# Substitutions in an antibody Fv directed at a bacterial pyrophosphokinase

The target was 2-amino-4-hydroxy-6-hydroxymethyldihydropteridine pyrophosphokinase from Muribaculaceae.

Target sequence (residues cited without a prefix): MNRVQHHEAVISLGSNVVEAEAMLREAIARLRLIGSEIVVSQFYNTPDISGSGKVYGNAVLSGVFGLDAVSLQSRCKDIENSMGRRLSSSCVVIDIDIVVFDGEVIRPVDYGREYFTIGMDYIKAGRLLD

Starting Fv (heavy chain H: and light chain L:, each numbered sequentially): VH: QVQLQESGPGLVKPSETLSLTCTVSGFSVSNANWHWVRQAPGKGLEWLGVIYLDGDTYYNTPFTSRLTISVDTSKNQFSLKLSSVTAADTAVYYCARQEGSGLSHWGQGTLVTVSS VL: EIVLTQSPDFQSVTPKEKVTITCRASQSVSILLHWYQQKPDQSPKLLIKYGDILESGIPSRFSGSGSGTDFTLTINSLEAEDAATYYCQQKWDNVSTFGQGTKLEIK

The two are predicted to dock like this:
């Protein structure tokens, strides 16, 4: 019996621009086009860990994807690029990072940080977007 | 059953280095962020520092020149070293595990007295 | 440094009463504030995360509210076992801080 591989992923979303909520919503909409069973935390803010004084808008997304990790990472990069990368490294229009893939932590730095752990706790508590 | 247990000398002489170890059971020390917190007798909680999963450390400002937090994965332990101690460093020292963003598991605490 | 100021420092309370404890931050910490309970001769225990999320296993008489600079912990019907010192903690900065504590005693 042949079937499409279904992969679970937990994705961290972040934006430090004034329009952060609109950027998060656009990234989520694009991810819904390539995934199913999508669950998204409510939005929250975290400090920029670099000390820039900027504030990040954040969300965590959980879903099922028919792409392996390398392919999903490539699609996340395409979404980031298409949403308009700015010239300054201090300006983050959108970051889309796969933190957990098929139950395995692939970004341990992010896994333990507030910008990710708040979203995970929001999902557990049923504090979902929409 | 995650359990944390602090260990180390209960008495340290002034100017010496206070050294404590937190032994973790029921969980891998490599899979969480680990904190040290202290409480001087009759006083409130004072956050000392954290070591993150990736090895990054952050220390409370008065301690940045004296405090080191490290992990020993082979012993499933993390540790605290506080150099150049004075009587003001007399306290109960707690280790704690971060789960999500909160400090969900705490050790029992160990009293360290700084005295001649 | 982010300073957390709790109020009151101390309160003598009667069982079944509603008790309110506040924590004020010297600058916004968004929702990155947590509450702990410490009974005499015990380790602190996490009660509430992010201002208003009750930790698993904590009785529903405890609740929290607030964001930014002003946070409140409420005990809606105090029980004798709730006699303890309560602390708020911010994790907005990489360097975390605790409030000075609020001690509750039973009359």
């Amino acid at each position: 019996m042949n079937r499409v591989q279904h992969h679970e992923a937990v994705i961290s979303l972040g934006s430090n621009v004034v329009e952060a909520e609109a950027m998060l919503r656009e990234a989520i909409a694009r991810l819904r086009l390539i995934g199913s069973e999508i669950v998204v935390s409510q939005f929250y803010n975290t400090p920029d860990i670099s000390g820039s004084g900027k504030v990040y808008g954040n969300a965590v997304l959980s879903g099922v994807f028919g792409l392996d990790a390398v392919s999903l990472q490539s699609r996340c990069k395409d979404i980031e690029n298409s949403m308009g990368r700015r010239l300054s490294s201090s300006c983050v229009v959108i970051d889309i990072d796969i933190v957990v893939f098929d139950g395995e932590v692939i970004r341990p730095v992010d896994y333990g940080r507030e910008y990710f752990t708040i979203g995970m706790d929001y999902i557990k508590a049923g504090r979902l977007l929409d | 059953q995650v359990q944390l247990q602090e260990s180390g000398p209960g008495l340290v002489k002034p100017s010496e280095t206070l050294s404590l170890t937190c032994t973790v059971s029921g969980f891998s020390v490599s899979n969480a962020n680990w904190h040290w917190v202290r409480q001087a007798p009759g006083k409130g909680l004072e956050w000392l520092g954290v070591i993150y999963l990736d090895g990054d450390t952050y220390y409370n400002t008065p301690f940045t020149s004296r405090l080191t937090i490290s992990v020993d994965t082979s012993k499933n332990q993390f540790s605290l070293k506080l150099s150049s101690v004075t009587a003001a460093d007399t306290a109960v020292y707690y280790c704690a595990r971060q789960e999500g963003s909160g400090l969900s598991h705490w050790g029992q605490g160990t009293l360290v007295t700084v005295s001649s | 440094e982010i300073v957390l100021t709790q109020s009151p420092d101390f309160q003598s309370v009667t069982p079944k009463e509603k008790v309110t404890i506040t924590c004020r931050a010297s600058q916004s910490v968004s929702i990155l504030l947590h509450w702990y309970q410490q009974k005499p001769d015990q380790s602190p225990k996490l009660l509430i995360k992010y201002g208003d999320i009750l930790e698993s296993g904590i009785p529903s008489r405890f609740s929290g509210s607030g964001s930014g600079t002003d946070f409140t912990l409420t005990i809606n019907s105090l029980e004798a076992e709730d006699a303890a010192t309560y602390y708020c903690q911010q994790k907005w900065d990489n360097v975390s801080t605790f409030g000075q504590g609020t001690k509750l005693e039973i009359k």

All structures and binding changes described here were computed predictions, not laboratory measurements.

## 1. H:Y52R

In the starting design, H:Y52 of CDR-H2 lay against the target's R113. Replacing it with arginine left predicted affinity essentially unchanged, and the starting Fv remained the working design. The arginine formed a salt bridge with E114 and a hydrogen bond to the G112 backbone, but brought its positive charge close to R113. Attraction and repulsion may have roughly cancelled.

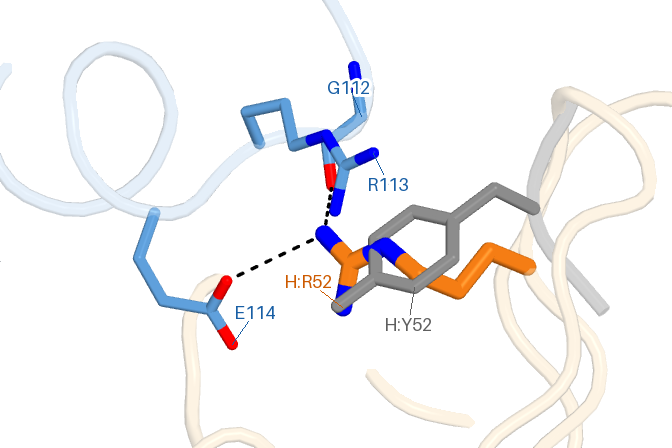
H:Y52R beside G112, R113 and E114, with the old side chain gray, the new one orange and target residues blue. The close-ups each come from a single predicted structure, whose polar contacts are dashed; the text counts only contacts that most of the models share.

## 2. L:D52N

L:D52 in CDR-L2 formed a salt bridge with R127. With asparagine there, the design was expected to be a much weaker binder and was set aside. No reliable bound arrangement emerged. Because asparagine is close to aspartate in shape but neutral, losing the charge opposite R127 was the likeliest cause.

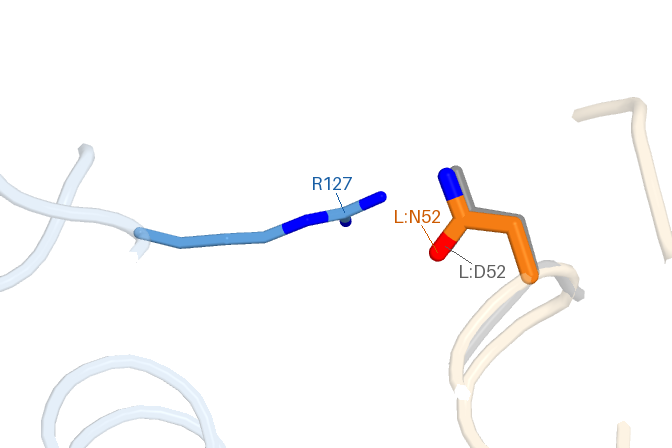
L:D52N near R127, overlaid on the working design's pose.

## 3. L:I53E

The neighboring L:I53, which rested against Y122 and R127, was changed to glutamate. Predicted affinity decreased sharply, so isoleucine stayed. The Fv could not be placed on the target with confidence. Although an acid might seem a natural partner for R127, this position probably needed nonpolar surface to cover the tyrosine ring and the arginine's hydrocarbon stem.

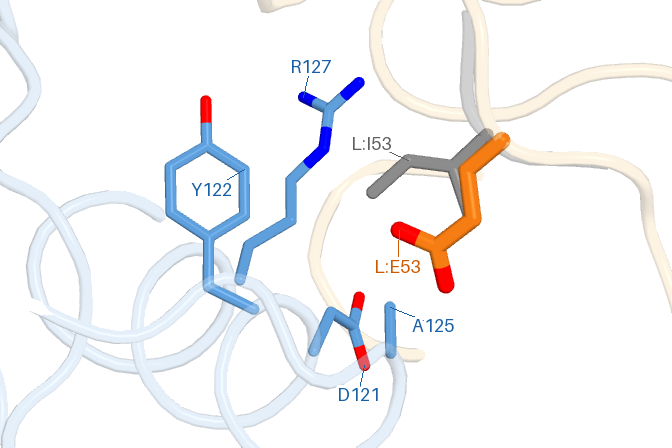
L:I53E among D121, Y122, A125 and R127, overlaid on the working design's pose.

## 4. L:W92H

Histidine replaced L:W92, the CDR-L3 residue spanning T46, P47 and V55 on the target's strands. The substitution was predicted to destabilize the complex greatly and was dropped. The binding geometry was uncertain, but a smaller, more polar ring presumably could not cover this patch as the indole had.

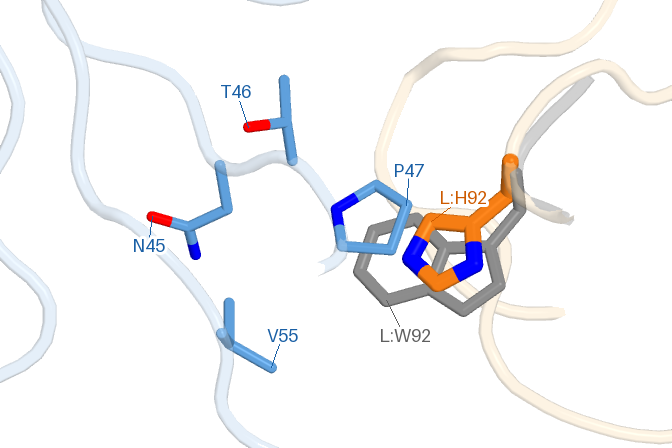
L:W92H with N45, T46, P47 and V55, superimposed on the working design's pose.

## 5. H:G100H/H:S101Y

Two adjacent CDR-H3 residues were enlarged together: H:G100, which grazed T117 and D121, and H:S101, which contacted E114. The pair was expected to hurt binding badly, and neither substitution was kept. There was no dependable model of the complex. Two rings may have crowded a loop lying close to the target, or the backbone may have needed glycine's flexibility, but the individual effects could not be separated.

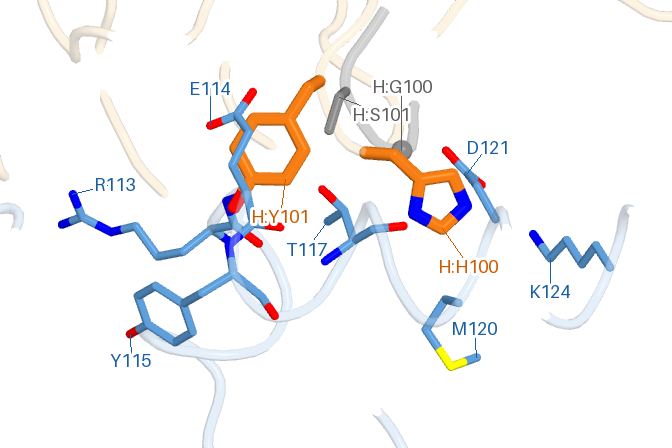
H:G100H/H:S101Y near E114, T117, D121 and K124, overlaid on the working design's pose.

## 6. H:S101H/L:Y50K

This design put histidine at H:S101, beside E114, and lysine at L:Y50, a CDR-L2 residue that lay against I118 and D121 and hydrogen-bonded to the latter. A large decrease in predicted affinity followed, leaving the working design unchanged. The new contacts could not be established. Lysine could in principle pair with D121 but would lack the ring that covered I118; the histidine might equally have been responsible.

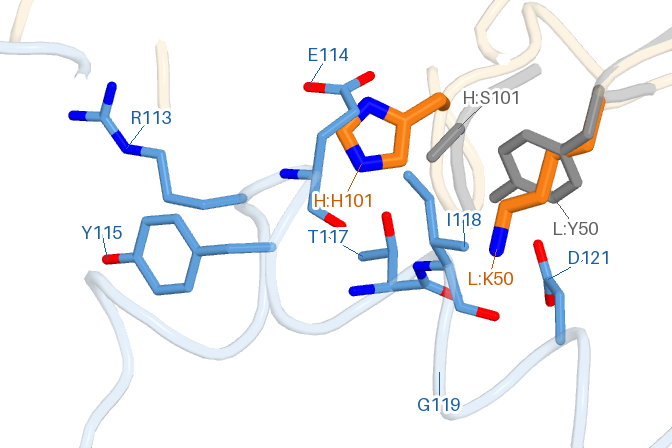
H:S101H/L:Y50K near E114, I118 and D121, superimposed on the working design's pose.

## 7. H:L53F

H:L53 in CDR-H2 made only glancing contact with P108, Y111 and G112. Phenylalanine there was expected to give a far weaker binder, and leucine was retained. The ring did settle against P108, V109 and G112, but across the interface L:K49 lost its salt bridge to D121 and L:I53 its contact with R127. Accommodating the ring may have shifted the whole Fv at the light chain's expense.

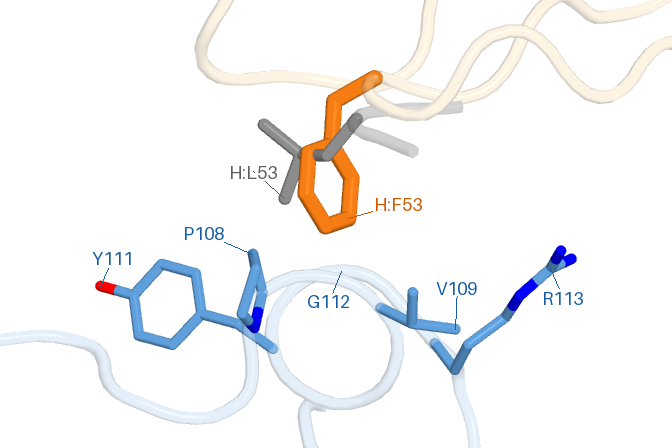
H:L53F beside P108, V109, Y111 and G112.

## 8. H:D54Q

H:D54, also in CDR-H2, touched V109 and formed a salt bridge with R113. Predicted affinity increased when it became glutamine, and this variant became the working design. Glutamine kept the V109 contact without the salt bridge. A neutral residue was plausibly easier to bury beside valine, particularly as H:D56 already offered R113 a countercharge.

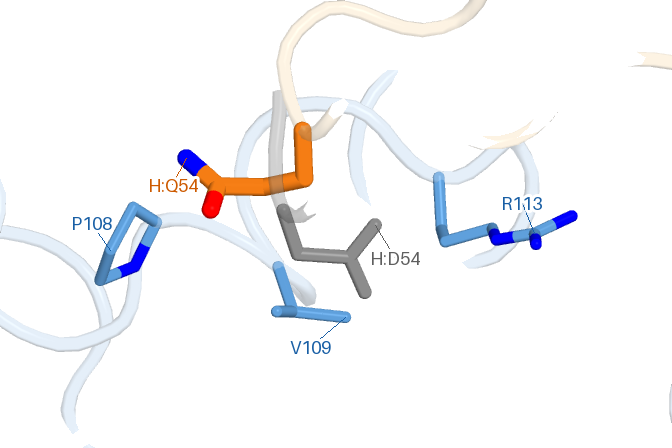
H:D54Q with P108, V109 and R113.

## 9. L:D93G

L:D93 in CDR-L3 had no persistent contact with the target. Its replacement by glycine was predicted to stabilize the complex and was carried forward with H:D54Q. Glycine only brushed P47 and E114, while L:I31 in CDR-L1 gained a contact with Y44. Removing an acid from the vicinity of E114, or letting the loop relax around L:W92, could explain the improvement.

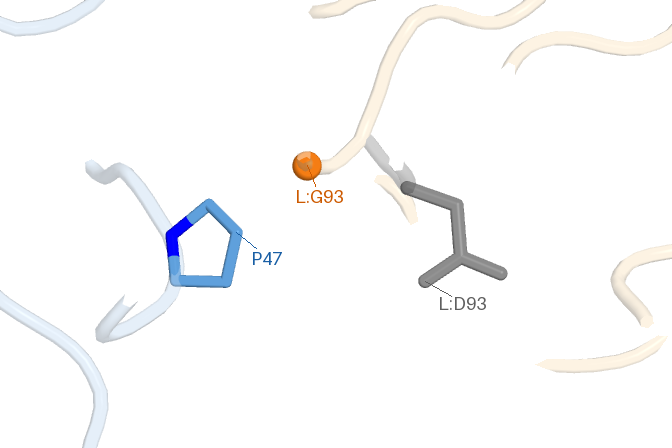
L:D93G near P47.

## 10. L:L32Y

Tyrosine was substituted for L:L32, a CDR-L1 residue in contact with I118. The change was expected to hurt binding severely and was not adopted. Tyrosine still met I118 and also reached N45, hydrogen-bonding to its backbone, while L:I31 moved from Y44 to Y122. The larger side chain may have displaced the loop at a cost the new hydrogen bond could not repay.

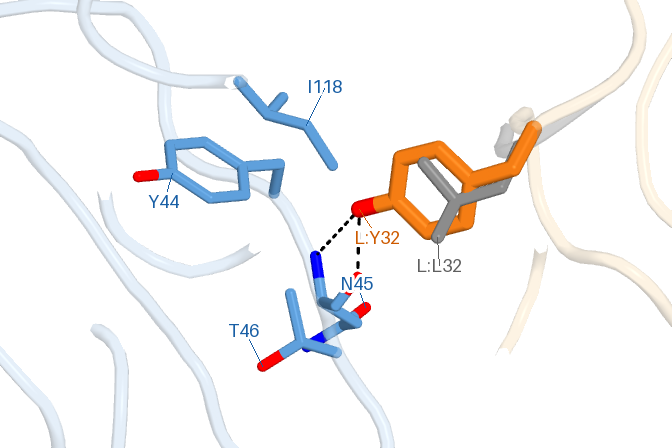
L:L32Y with Y44, N45, T46 and I118.

## 11. H:S101V/L:G93E

In the working design, H:S101 now rested on I118, and L:G93 lightly touched P47 and E114. Changing them to valine and glutamate was predicted to destabilize the complex markedly, so both substitutions were discarded.

Valine contacted E114 and I118, whereas glutamate found no lasting partner. H:Y58 gained a contact with R113, but H:L53 left Y111, and H:E99 lost both its salt bridge to K124 and its unfavorable proximity to D121. An acid at light-chain position 93 may again have been a liability, although the branched valine could also have disturbed CDR-H3.

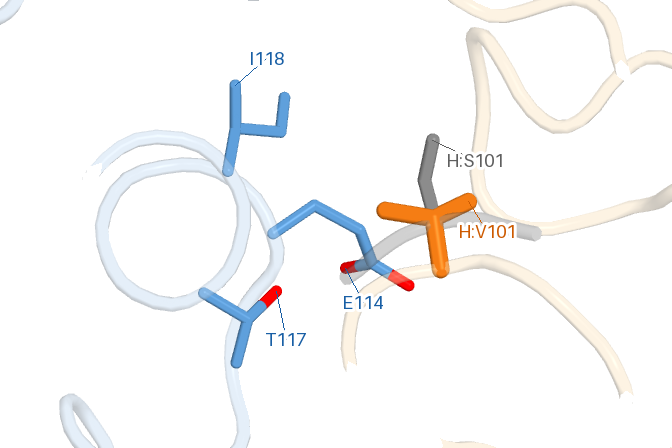
H:S101V beside E114, T117 and I118.

## 12. H:Q54L/L:I53L

Leucine replaced both H:Q54, which lay against P108 and V109, and L:I53, which contacted Y122, A125 and R127. The resulting Fv was expected to be a stronger binder and became the working design. H:L54 kept both of its partners, while L:L53 kept A125 and R127 but no longer leaned on Y122. A nonpolar side chain on the proline and valine would extend the trend from aspartate to glutamine, though neither substitution was tested alone.

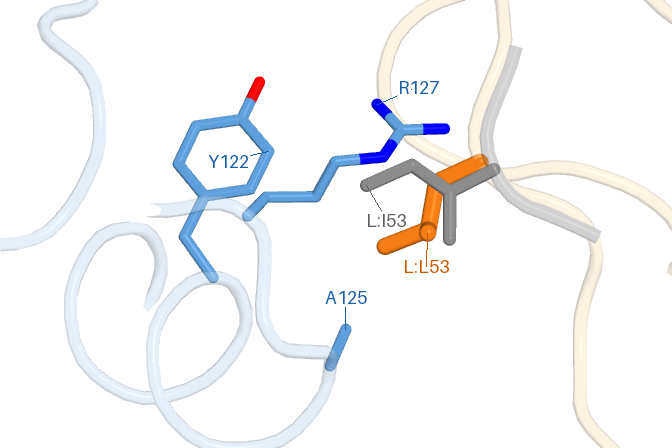
L:I53L with Y122, A125 and R127.

## 13. L:L53W

L:L53, in contact with A125 and R127, was enlarged to tryptophan. Predicted affinity decreased steeply, and leucine stayed. The indole reached Y122 as well as both existing partners, but L:D52 lost a backbone hydrogen bond with R127 and L:I31 lost Y44. Together with the glutamate result, this suggested a site suited to a nonpolar side chain of moderate size.

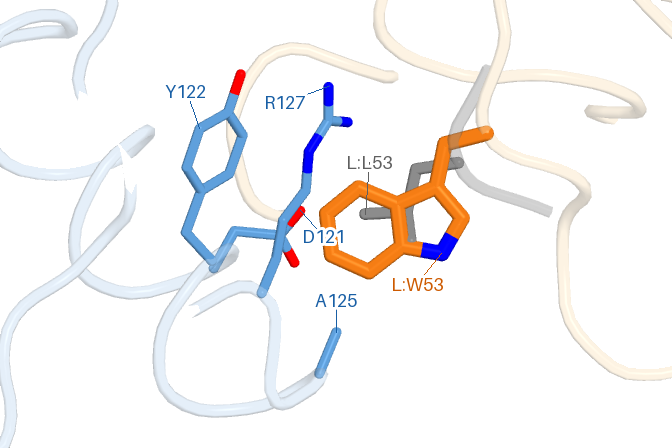
L:L53W among D121, Y122, A125 and R127.

## 14. L:I31W

Tryptophan was also tried at L:I31, which rested against Y44. This design was expected to be a much weaker binder and was not kept. The Y44 contact survived, but three polar links disappeared: the H:E99 salt bridge to K124, the L:D52 backbone hydrogen bond with R127, and the L:N94 hydrogen bond to R113. Such scattered losses suggested that the added bulk altered how the Fv sat on the target.

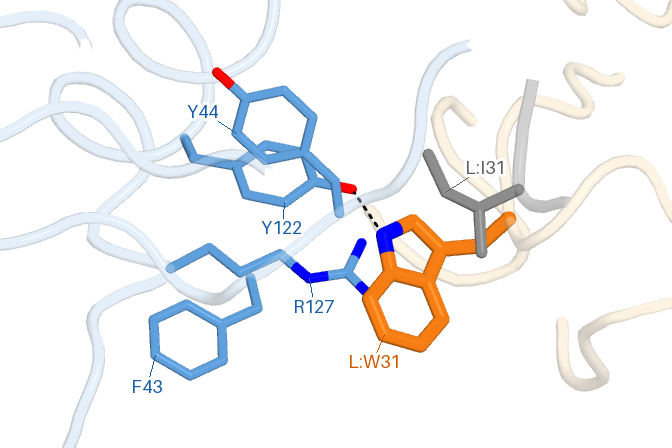
L:I31W near F43, Y44, Y122 and R127.

## The final design

The best design was that of section 12, which differed from the start by H:D54L/L:I53L/L:D93G. It was expected to be a far stronger binder than the starting Fv, and its interface was predicted with confidence.

Final sequence: VH: QVQLQESGPGLVKPSETLSLTCTVSGFSVSNANWHWVRQAPGKGLEWLGVIYLLGDTYYNTPFTSRLTISVDTSKNQFSLKLSSVTAADTAVYYCARQEGSGLSHWGQGTLVTVSS VL: EIVLTQSPDFQSVTPKEKVTITCRASQSVSILLHWYQQKPDQSPKLLIKYGDLLESGIPSRFSGSGSGTDFTLTINSLEAEDAATYYCQQKWGNVSTFGQGTKLEIK

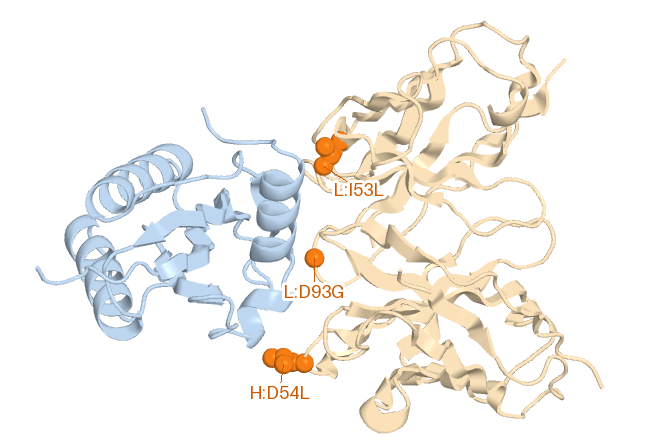
The final complex, with the target pale blue, the binder pale orange and the side chains that differ from the start as orange spheres.

## What the target favors in a binder

The predictions favored an acid at L:D52 opposite R127 and a broad aromatic ring at L:W92 over T46, P47 and V55; a single substitution at either greatly reduced predicted affinity. Medium-sized aliphatic residues were preferred at L:I31 against Y44, L:L32 against I118, L:L53 against A125 and R127, and H:L53 against Y111 and G112. Neutral residues fared better than aspartate at heavy-chain position 54, beside P108 and V109, as did glycine at light-chain position 93. Small residues at H:G100 and H:S101 and the ring of L:Y50 also appeared preferable, though only paired substitutions tested them.

In the final model, further salt bridges joined H:D56 to R113, H:E99 to K124, L:K49 to D121 and L:K91 to E114, but none of these binder residues was varied.

The predictions argued against acids at heavy-chain position 54 and light-chain positions 53 and 93, and against exchanging aliphatic contacts for bulky aromatics. Such rings often added contacts locally while costing others elsewhere in the interface.